# Side-chain preferences of a minibinder against Dorea salmolysin

The target was salmolysin from Dorea, represented by a sequence that may be one domain of the protein. Its binding site was largely helical, with a short stretch of loop, and mixed aliphatic, aromatic and methionine side chains with polar and charged ones. Every structure and binding outcome described here came from computation, and none from experiment.

Target sequence: MKEEDRKIGPEIHCTDLKLSRNLSAHVRKSGVDEVTMMHGWIIRYLYENREQDIFQKDIEQRFAVGRSTVTNLIQLMEKKGFVKRESVKQDARLKKVILTEKGIASQESFEDIVEHIEEELSEGISEEELHIFYKVLDRINQNVKKYEVR

Starting binder, 73 residues: SLLDNFKLALQVQRGFVSRYPDDDDSDDAQYARRLVSDAEAAVALYDNDGDEEGFDNFIRAAVYFYAFVRRNS

Computed backbone of the complex, before any changes:
């Protein structure tokens, strides 16, 4: 009932804190493996491109990440059973990175959790209301930029 | 260990963000750098006795980073 006392900054901050706690609670309860939680976007890349041969170099280039870091990640994912590496017939030194059935299942489970959270957050909010909400956020961001102090 | 996984994920996130030149002041570049900064703080907090807030903060940074990459791909 204190509409006149509400300020944009504090209201957004308070909501963000609640959203963060909610997200963490959902992820903790989900049973999704920590590798999937931490590295979901690389697993997604492998998932979306699984009809092609994907090599370590492709991952390095796609994400601008150093060779040693990608090697460590692939080794971790392989140890956890999310990927396997196979030689190509023409060059045994070239190893393609392939999602296992476990890796595919984990990606699908993670996407389901993300979609479920979004559905809960938007419950009772019409498409029109959500559209207006995003437009208001855009306008606020524009005002921040317009009046930026150096 | 879980801490080791956090540190590896942070290295990957830093690598991705490095695609933005240091003088790129676009909203995307600023947000990506902030997500890395938040993840760095979360790792530091978690490294201090396995703080649950550090865990929660890192998970948020990782999920938001996922959404950011998805939106900008």
């Amino acid at each position: 009932m204190k509409e006149e006392d509400r300020k944009i900054g504090p209201e957004i901050h308070c909501t963000d804190l609640k959203l963060s706690r909610n997200l963490s609670a959902h992820v903790r309860k989900s049973g999704v493996d920590e590798v999937t939680m931490m590295h979901g976007w690389i697993i997604r890349y492998l998932y979306e491109n699984r009809e092609q041969d994907i090599f370590q170099k492709d991952i390095e280039q796609r994400f601008a990440v150093g060779r040693s870091t990608v090697t460590n990640l692939i080794q971790l994912m392989e140890k956890k059973g999310f990927v396997k590496r196979e030689s190509v017939k023409q060059d045994a030194r070239l190893k393609k990175v392939i999602l296992t059935e476990k890796g595919i299942a984990s990606q699908e489970s993670f996407e389901d959790i993300v979609e479920h959270i979004e559905e809960e957050l938007s419950e009772g909010i019409s498409e029109e209301e959500l559209h207006i909400f995003y437009k208001v956020l855009d306008r606020i961001n524009q005002n921040v930029k317009k009046y930026e102090v150096r | 260990s879980l801490l080791d996984n956090f540190k590896l994920a942070l290295q990957v996130q830093r690598g991705f963000v490095s695609r933005y030149p240091d003088d790129d002041d676009s909203d995307d570049a600023q947000y990506a750098r902030r997500l890395v900064s938040d993840a760095e703080a979360a790792v530091a907090l978690y490294d201090n006795d396995g703080d649950e807030e550090g865990f929660d903060n890192f998970i948020r940074a990782a999920v938001y980073f996922y959404a950011f990459v998805r939106r900008n791909s």

The binder met the site with two helices. Helix 1 ran from target Glu34 and Met38 past Trp41 to Arg62 and Phe63. Helix 3 lay against target Ser20, Leu23, Val27 and Arg28 and reached Trp41, Arg44, Phe110 and Glu111. Each mutant was made from and compared with the working design, meaning the best design up to that point, which was initially the starting binder.

## Positions along helices 1 and 3

Introduced into the binder, Ser18Leu left the predicted affinity about the same. The serine, on helix 1, had only grazed Ala64 in the target loop, and the leucine found no stable partner. A larger hydrophobic side chain probably had little to bury itself against here, and the substitution was not kept.

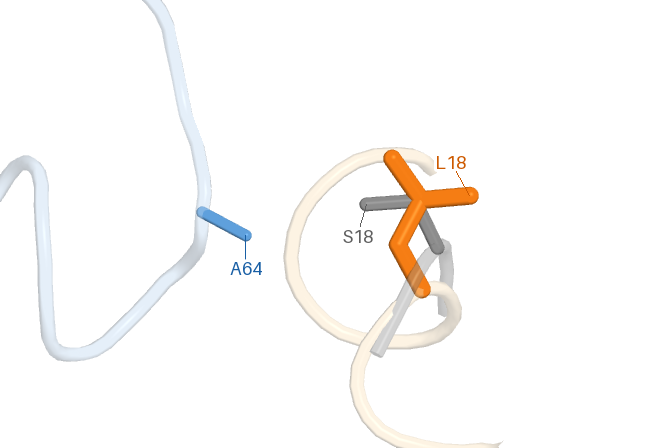
Ser18Leu beside target Ala64, with the old side chain in gray, the new one in orange and the target in blue. These views use one predicted model apiece and draw its polar contacts as dashes; the discussion ignores those that don't recur across predictions.

Modelling suggested that Ile59Leu, on helix 3, did not affect recognition of the target. Both isomers rested against target Val27 and Met37, so this nonpolar patch appeared to accept either branching pattern. Binder Leu8 and Gln11 also gained contact with target Thr69, to no evident benefit. The working design retained Ile59.

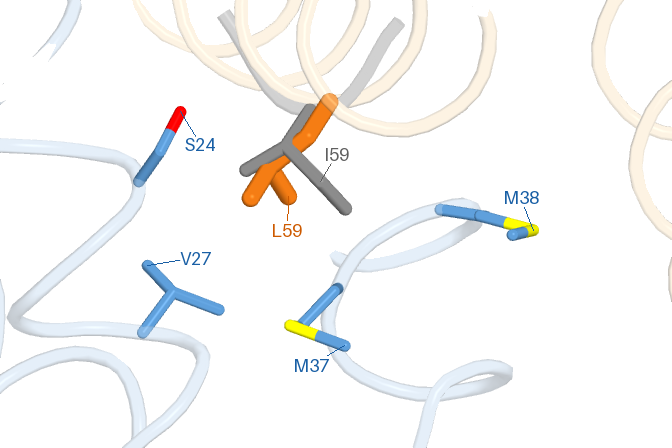
Ile59Leu with target Ser24, Val27, Met37 and Met38.

The computed effect of Phe16Ile on binding was negligible. On helix 1, the phenylalanine had lain against target Phe63, and their backbones had shared a hydrogen bond. Isoleucine preserved both interactions and also touched target Trp41. An aliphatic group could apparently stand in for the phenyl ring, but it was not adopted.

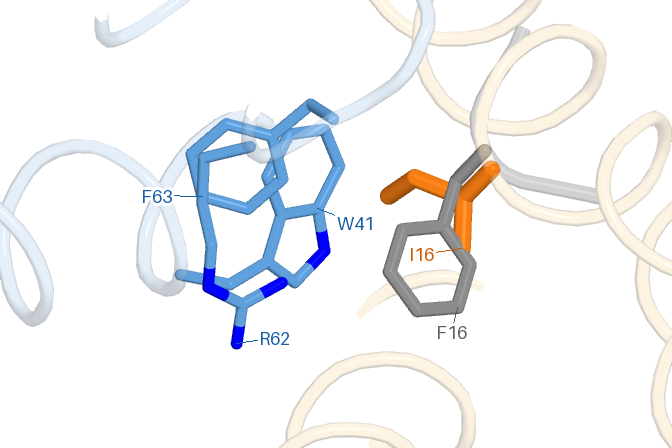
Phe16Ile with target Trp41, Arg62 and Phe63.

The Asp56Gln mutant was predicted to match the working design. The aspartate, on helix 3, had formed a hydrogen bond with target Ser24 and a salt bridge with target Arg28, whereas the neutral glutamine simply leaned on Ser24. Polar pairs must compete with water, which may explain why these seemed to contribute little overall. Binder Asp56 stayed.

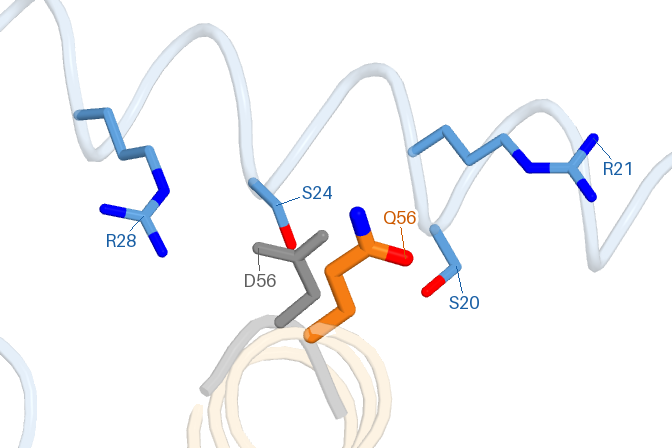
Asp56Gln with target Ser20, Arg21, Ser24 and Arg28.

With Leu2Ile, the modelled binder performed like the working design. The leucine, at the start of helix 1, had rested on target Glu34, and the isoleucine only brushed it. Contact between a hydrocarbon side chain and an acidic residue at the end of the site was probably worth little. The substitution was set aside.

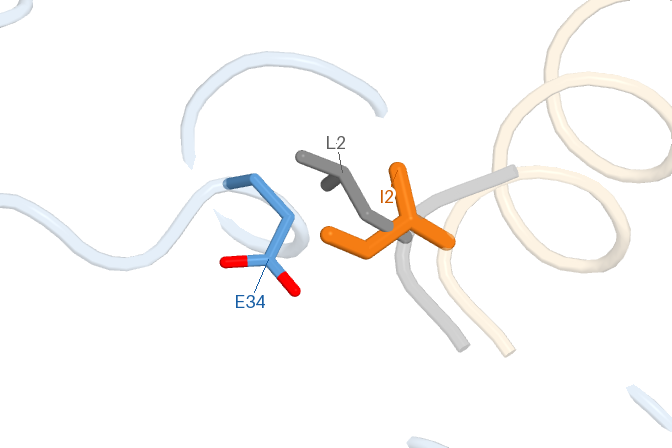
Leu2Ile beside target Glu34.

## Helix 1 at target Trp41 and Phe63

For Gln13Phe, the predicted verdict was neutral. The glutamine had scarcely reached target Trp41, while the phenylalanine settled against it. Pairing aromatic rings is often useful, and the contacts did not explain why it brought nothing here. The working design was unchanged.

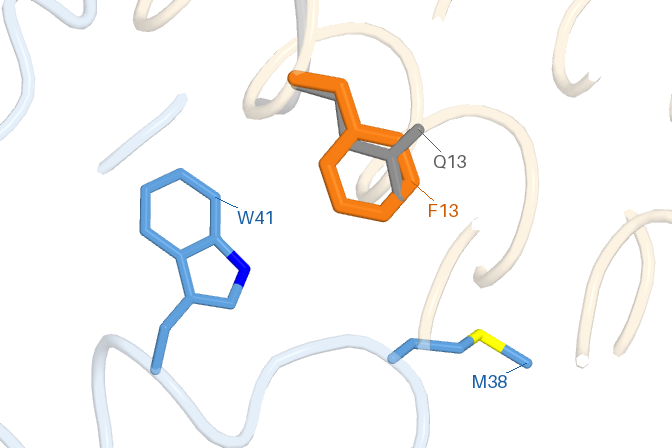
Gln13Phe with target Met38 and Trp41.

Placed in the binder, Phe16Tyr improved the predicted affinity. The tyrosine lay against both target Trp41 and Phe63, although the backbone hydrogen bond to Phe63 was lost, and binder Asn5 gained contact with target Leu76. Reaching Trp41 could not be the whole explanation, since isoleucine had done so without benefit. The longer, hydroxyl-bearing ring may have fitted the aromatic pair more closely. This mutant became the working design.

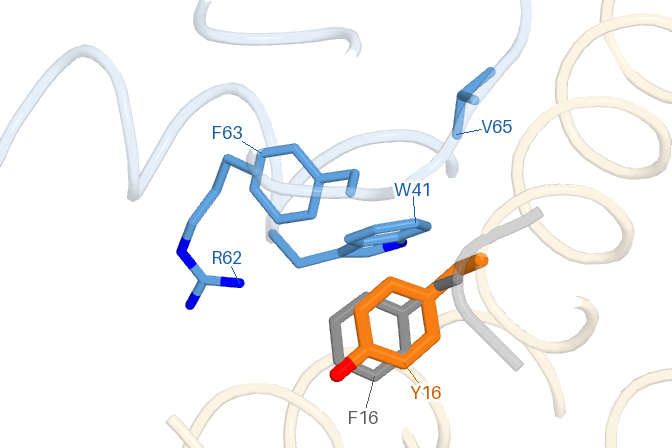
Phe16Tyr with target Trp41, Arg62, Phe63 and Val65.

## The target surface from Ser20 to Met38

Modelling suggested that Asn5Tyr together with Ile59Leu hindered recognition of the target. On helix 1, the tyrosine kept the asparagine's contact with target Leu76 but lost its hydrogen bond to target Glu34. Binder Leu59 still met target Val27 and Met37 but not Met38, which the isoleucine touched in this background. Because Ile59Leu had earlier been neutral, Asn5Tyr was the likelier cause, though neither was tested alone on this working design. Both were discarded.

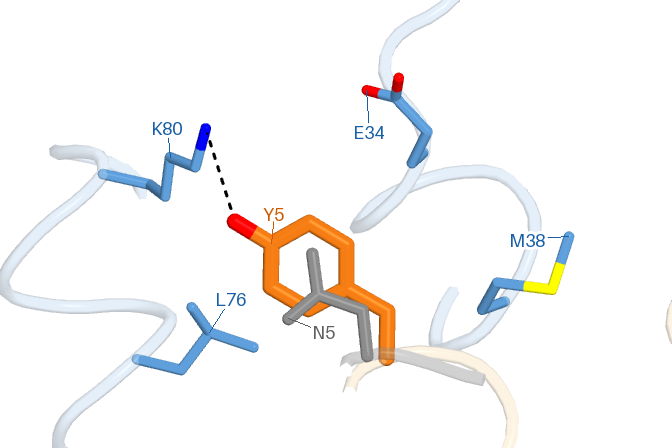
Asn5Tyr with target Glu34, Met38, Leu76 and Lys80.

The computed effect of Arg60Val on binding was favorable. This helix 3 arginine had formed a salt bridge with target Asp16 in the starting complex, but in the working design it only lay against target Ser20 and Leu23. Valine kept both contacts, and neighboring binder Ile59 gained one with target Ser24. A compact nonpolar group plausibly covered the patch without the cost of confining a long, charged side chain. The substitution was carried forward.

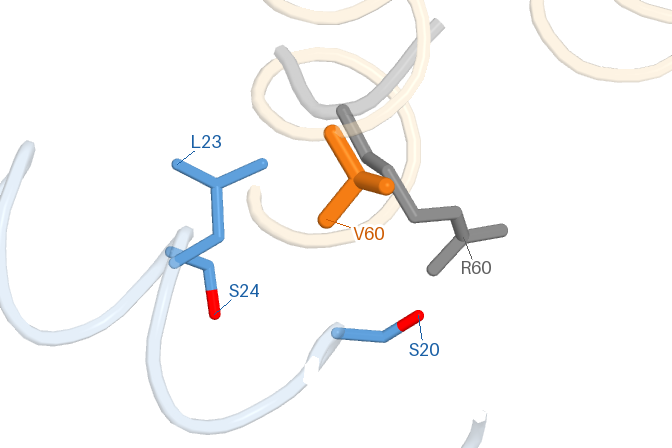
Arg60Val with target Ser20, Leu23 and Ser24.

The Phe6Tyr mutant stood level with the working design in the predictions. Either ring on helix 1 sat against target Met38, a common pairing of an aromatic group with methionine, and the added hydroxyl found no hydrogen-bonding partner on the target. Binder Phe6 was retained.

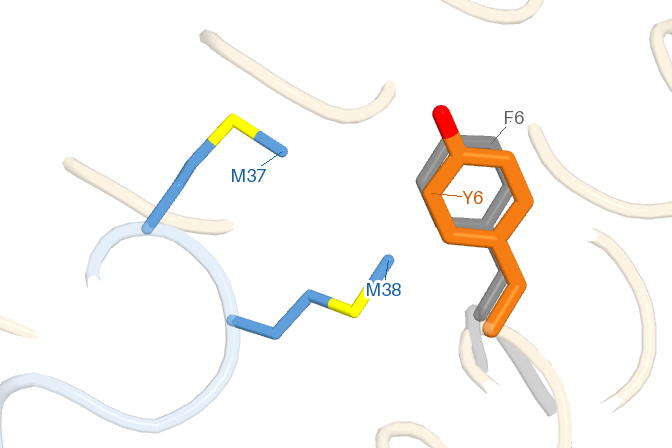
Phe6Tyr with target Met37 and Met38.

## The target's Phe63 region and the face opposite helix 3

With Tyr16Val, the modelled binder fell far below the working design. Valine still touched target Trp41 and Phe63 and even restored the backbone hydrogen bond to Phe63. Elsewhere, binder Val12 lost contact with target His39, and binder Arg70 lost a salt bridge with target Glu115. The local contacts did not explain so large a drop. Valine, the smallest residue tried here, may have filled the space too poorly, and it was rejected.

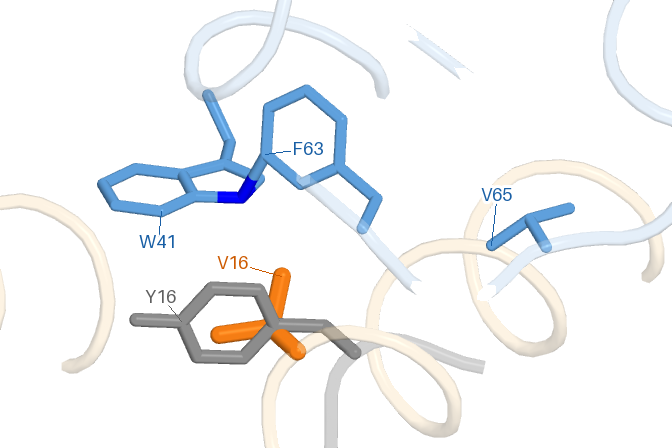
Tyr16Val with target Trp41, Phe63 and Val65.

For Arg19Gln combined with Ala67Leu, the predicted verdict was a gain. On helix 1, the arginine had hydrogen-bonded to the backbone of target Arg62 and Phe63, but had also held its positive charge near that of Arg62. Glutamine gave up those bonds and only skimmed target Phe63 and Ala64. On helix 3, leucine reached target Val114, where alanine had made no lasting contact. Relief of repulsion, added hydrophobic contact or both could have been responsible. The pair entered the working design together.

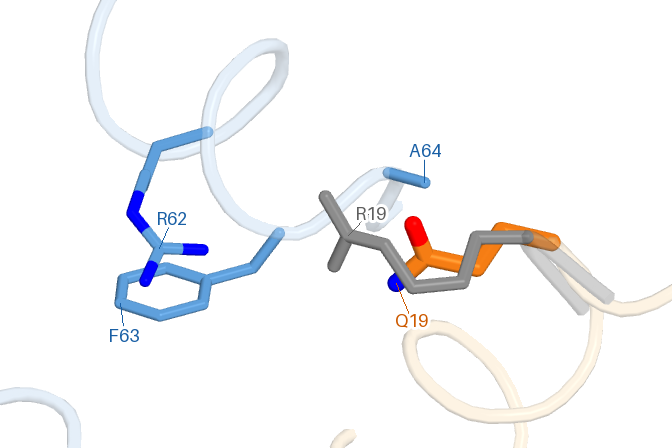
Arg19Gln with target Arg62, Phe63 and Ala64.

Introduced next, Val60Ala compromised the predicted affinity. Alanine stayed against target Ser20 but no longer reached target Leu23. Taken with the arginine result, this suggested that the position suited a compact nonpolar side chain large enough to span both residues. Binder Val60 remained.

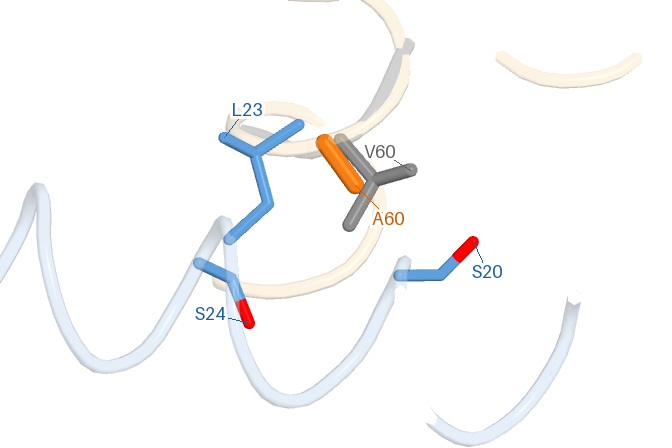
Val60Ala with target Ser20, Leu23 and Ser24.

## Both helices around target Met38 and Trp41

Modelling suggested that Ala9Gly with Phe55Tyr left recognition of the target unaffected. On helix 1, glycine lost the alanine's contact with target Met38 and came only marginally within reach of target His39. On helix 3, tyrosine kept the phenylalanine's contact with target Arg28 and added target Met37. The substitutions may each have been harmless or may have offset one another. Neither was kept.

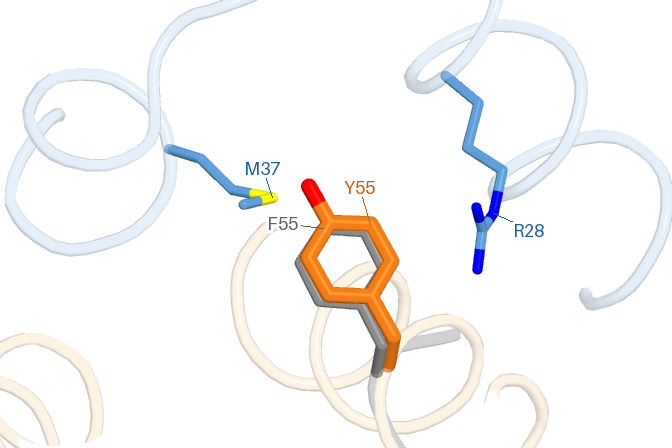
Phe55Tyr with target Arg28 and Met37.

The computed effect of Tyr66Leu on binding was unfavorable. This helix 3 tyrosine had nestled among target Gly40, Trp41, Arg44 and Phe110 while hydrogen-bonding to target Gln107 and Glu111. Leucine kept the contacts with Gly40, Trp41 and Phe110 but lost Arg44 and the hydrogen bonds. The pocket appeared to favor a ring with a polar tip over a purely hydrophobic group, and the tyrosine was retained.

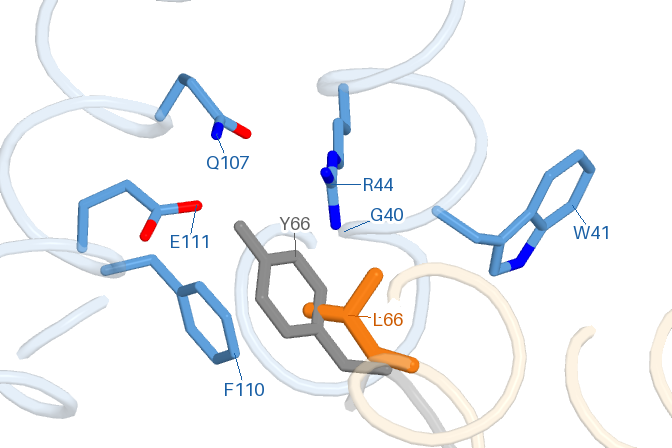
Tyr66Leu with target Gly40, Trp41, Arg44, Gln107, Phe110 and Glu111.

The mutant carrying Ala9Ser and Val63Ile was predicted to match the working design. Serine preserved the contact with target Met38 and added a hydrogen bond to its backbone. On helix 3, isoleucine extended the valine's contact with target Leu23 to target Phe110. Binder Tyr16, however, lost touch with target Trp41, which may have cancelled any benefit. The pair was not carried forward.

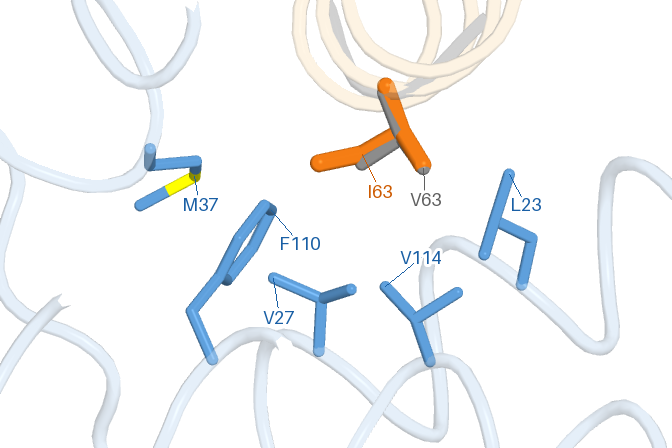
Val63Ile with target Leu23, Val27, Met37, Phe110 and Val114.

With Phe65Trp, the modelled binder performed on a par with the working design. Both helix 3 side chains lay against target Trp41, and the larger ring found no further partner. New contacts of binder Phe55 and Phe58 around target Met37 and Met38 made no evident difference. Binder Phe65 stayed.

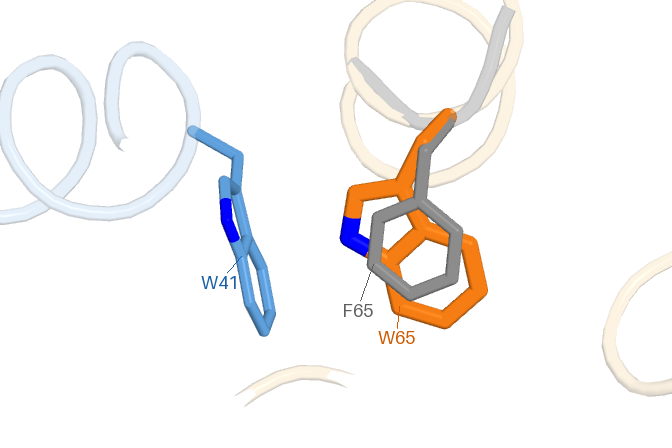
Phe65Trp beside target Trp41.

For Ala9Arg combined with Phe65Trp, the predicted verdict was a large loss. The original residues had rested on target Met38 and Trp41, respectively, but the mutant could not be placed reliably on the target, so its contacts were unknown. Phe65Trp alone had been neutral in the same background, which pointed to Ala9Arg. A long, charged side chain probably could not fit where alanine, glycine and serine had been accommodated. The mutant was rejected.

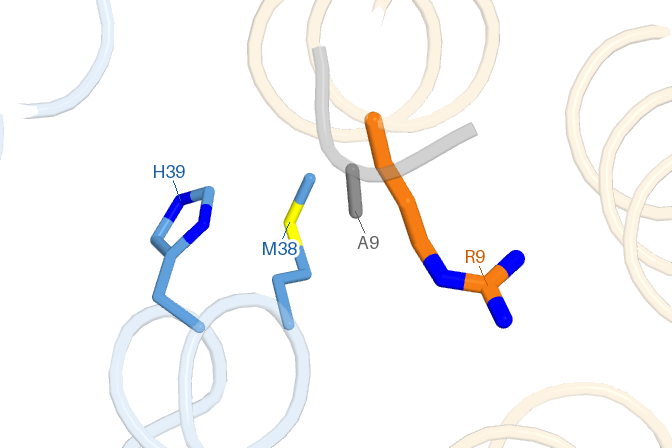
Ala9Arg with target Met38 and His39.

## The interface as a whole

The best design overall carried Phe16Tyr, Arg19Gln, Arg60Val and Ala67Leu. It was predicted to bind far better than the starting binder, and its interface was modelled with confidence.

Final binder: SLLDNFKLALQVQRGYVSQYPDDDDSDDAQYARRLVSDAEAAVALYDNDGDEEGFDNFIVAAVYFYLFVRRNS

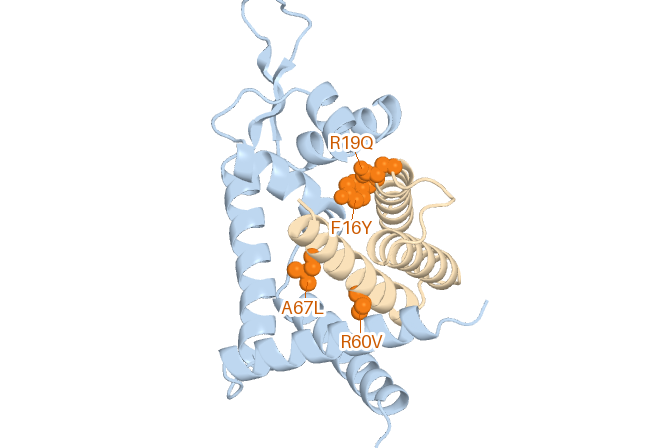
The whole final complex, with the target in pale blue, the binder in pale orange and the side chains that differ from the start as orange spheres.

The predictions favored two binder tyrosines around target Trp41: Tyr16, which also met target Phe63, and Tyr66, which combined ring contacts with hydrogen bonds to target Gln107 and Glu111. Along helix 3, they favored medium-sized aliphatic residues at binder positions 59, 60 and 63, covering target Ser20, Leu23, Val27 and Met37, with valine the best of those tried at 60. A neutral residue at binder position 19 and a leucine at 67, facing target Val114, were favored as a pair.

Binder positions 6, 55 and 65 each accepted a second kind of aromatic ring, and positions 2, 13, 18 and 56 were indifferent to the substitutions tried, so an added contact did not by itself signal better predicted binding. Binder position 9, against target Met38, appeared to need a small side chain. The predictions argued against arginine at binder positions 9 and 60, valine at 16, alanine at 60, leucine at 66 and, less certainly, tyrosine at 5.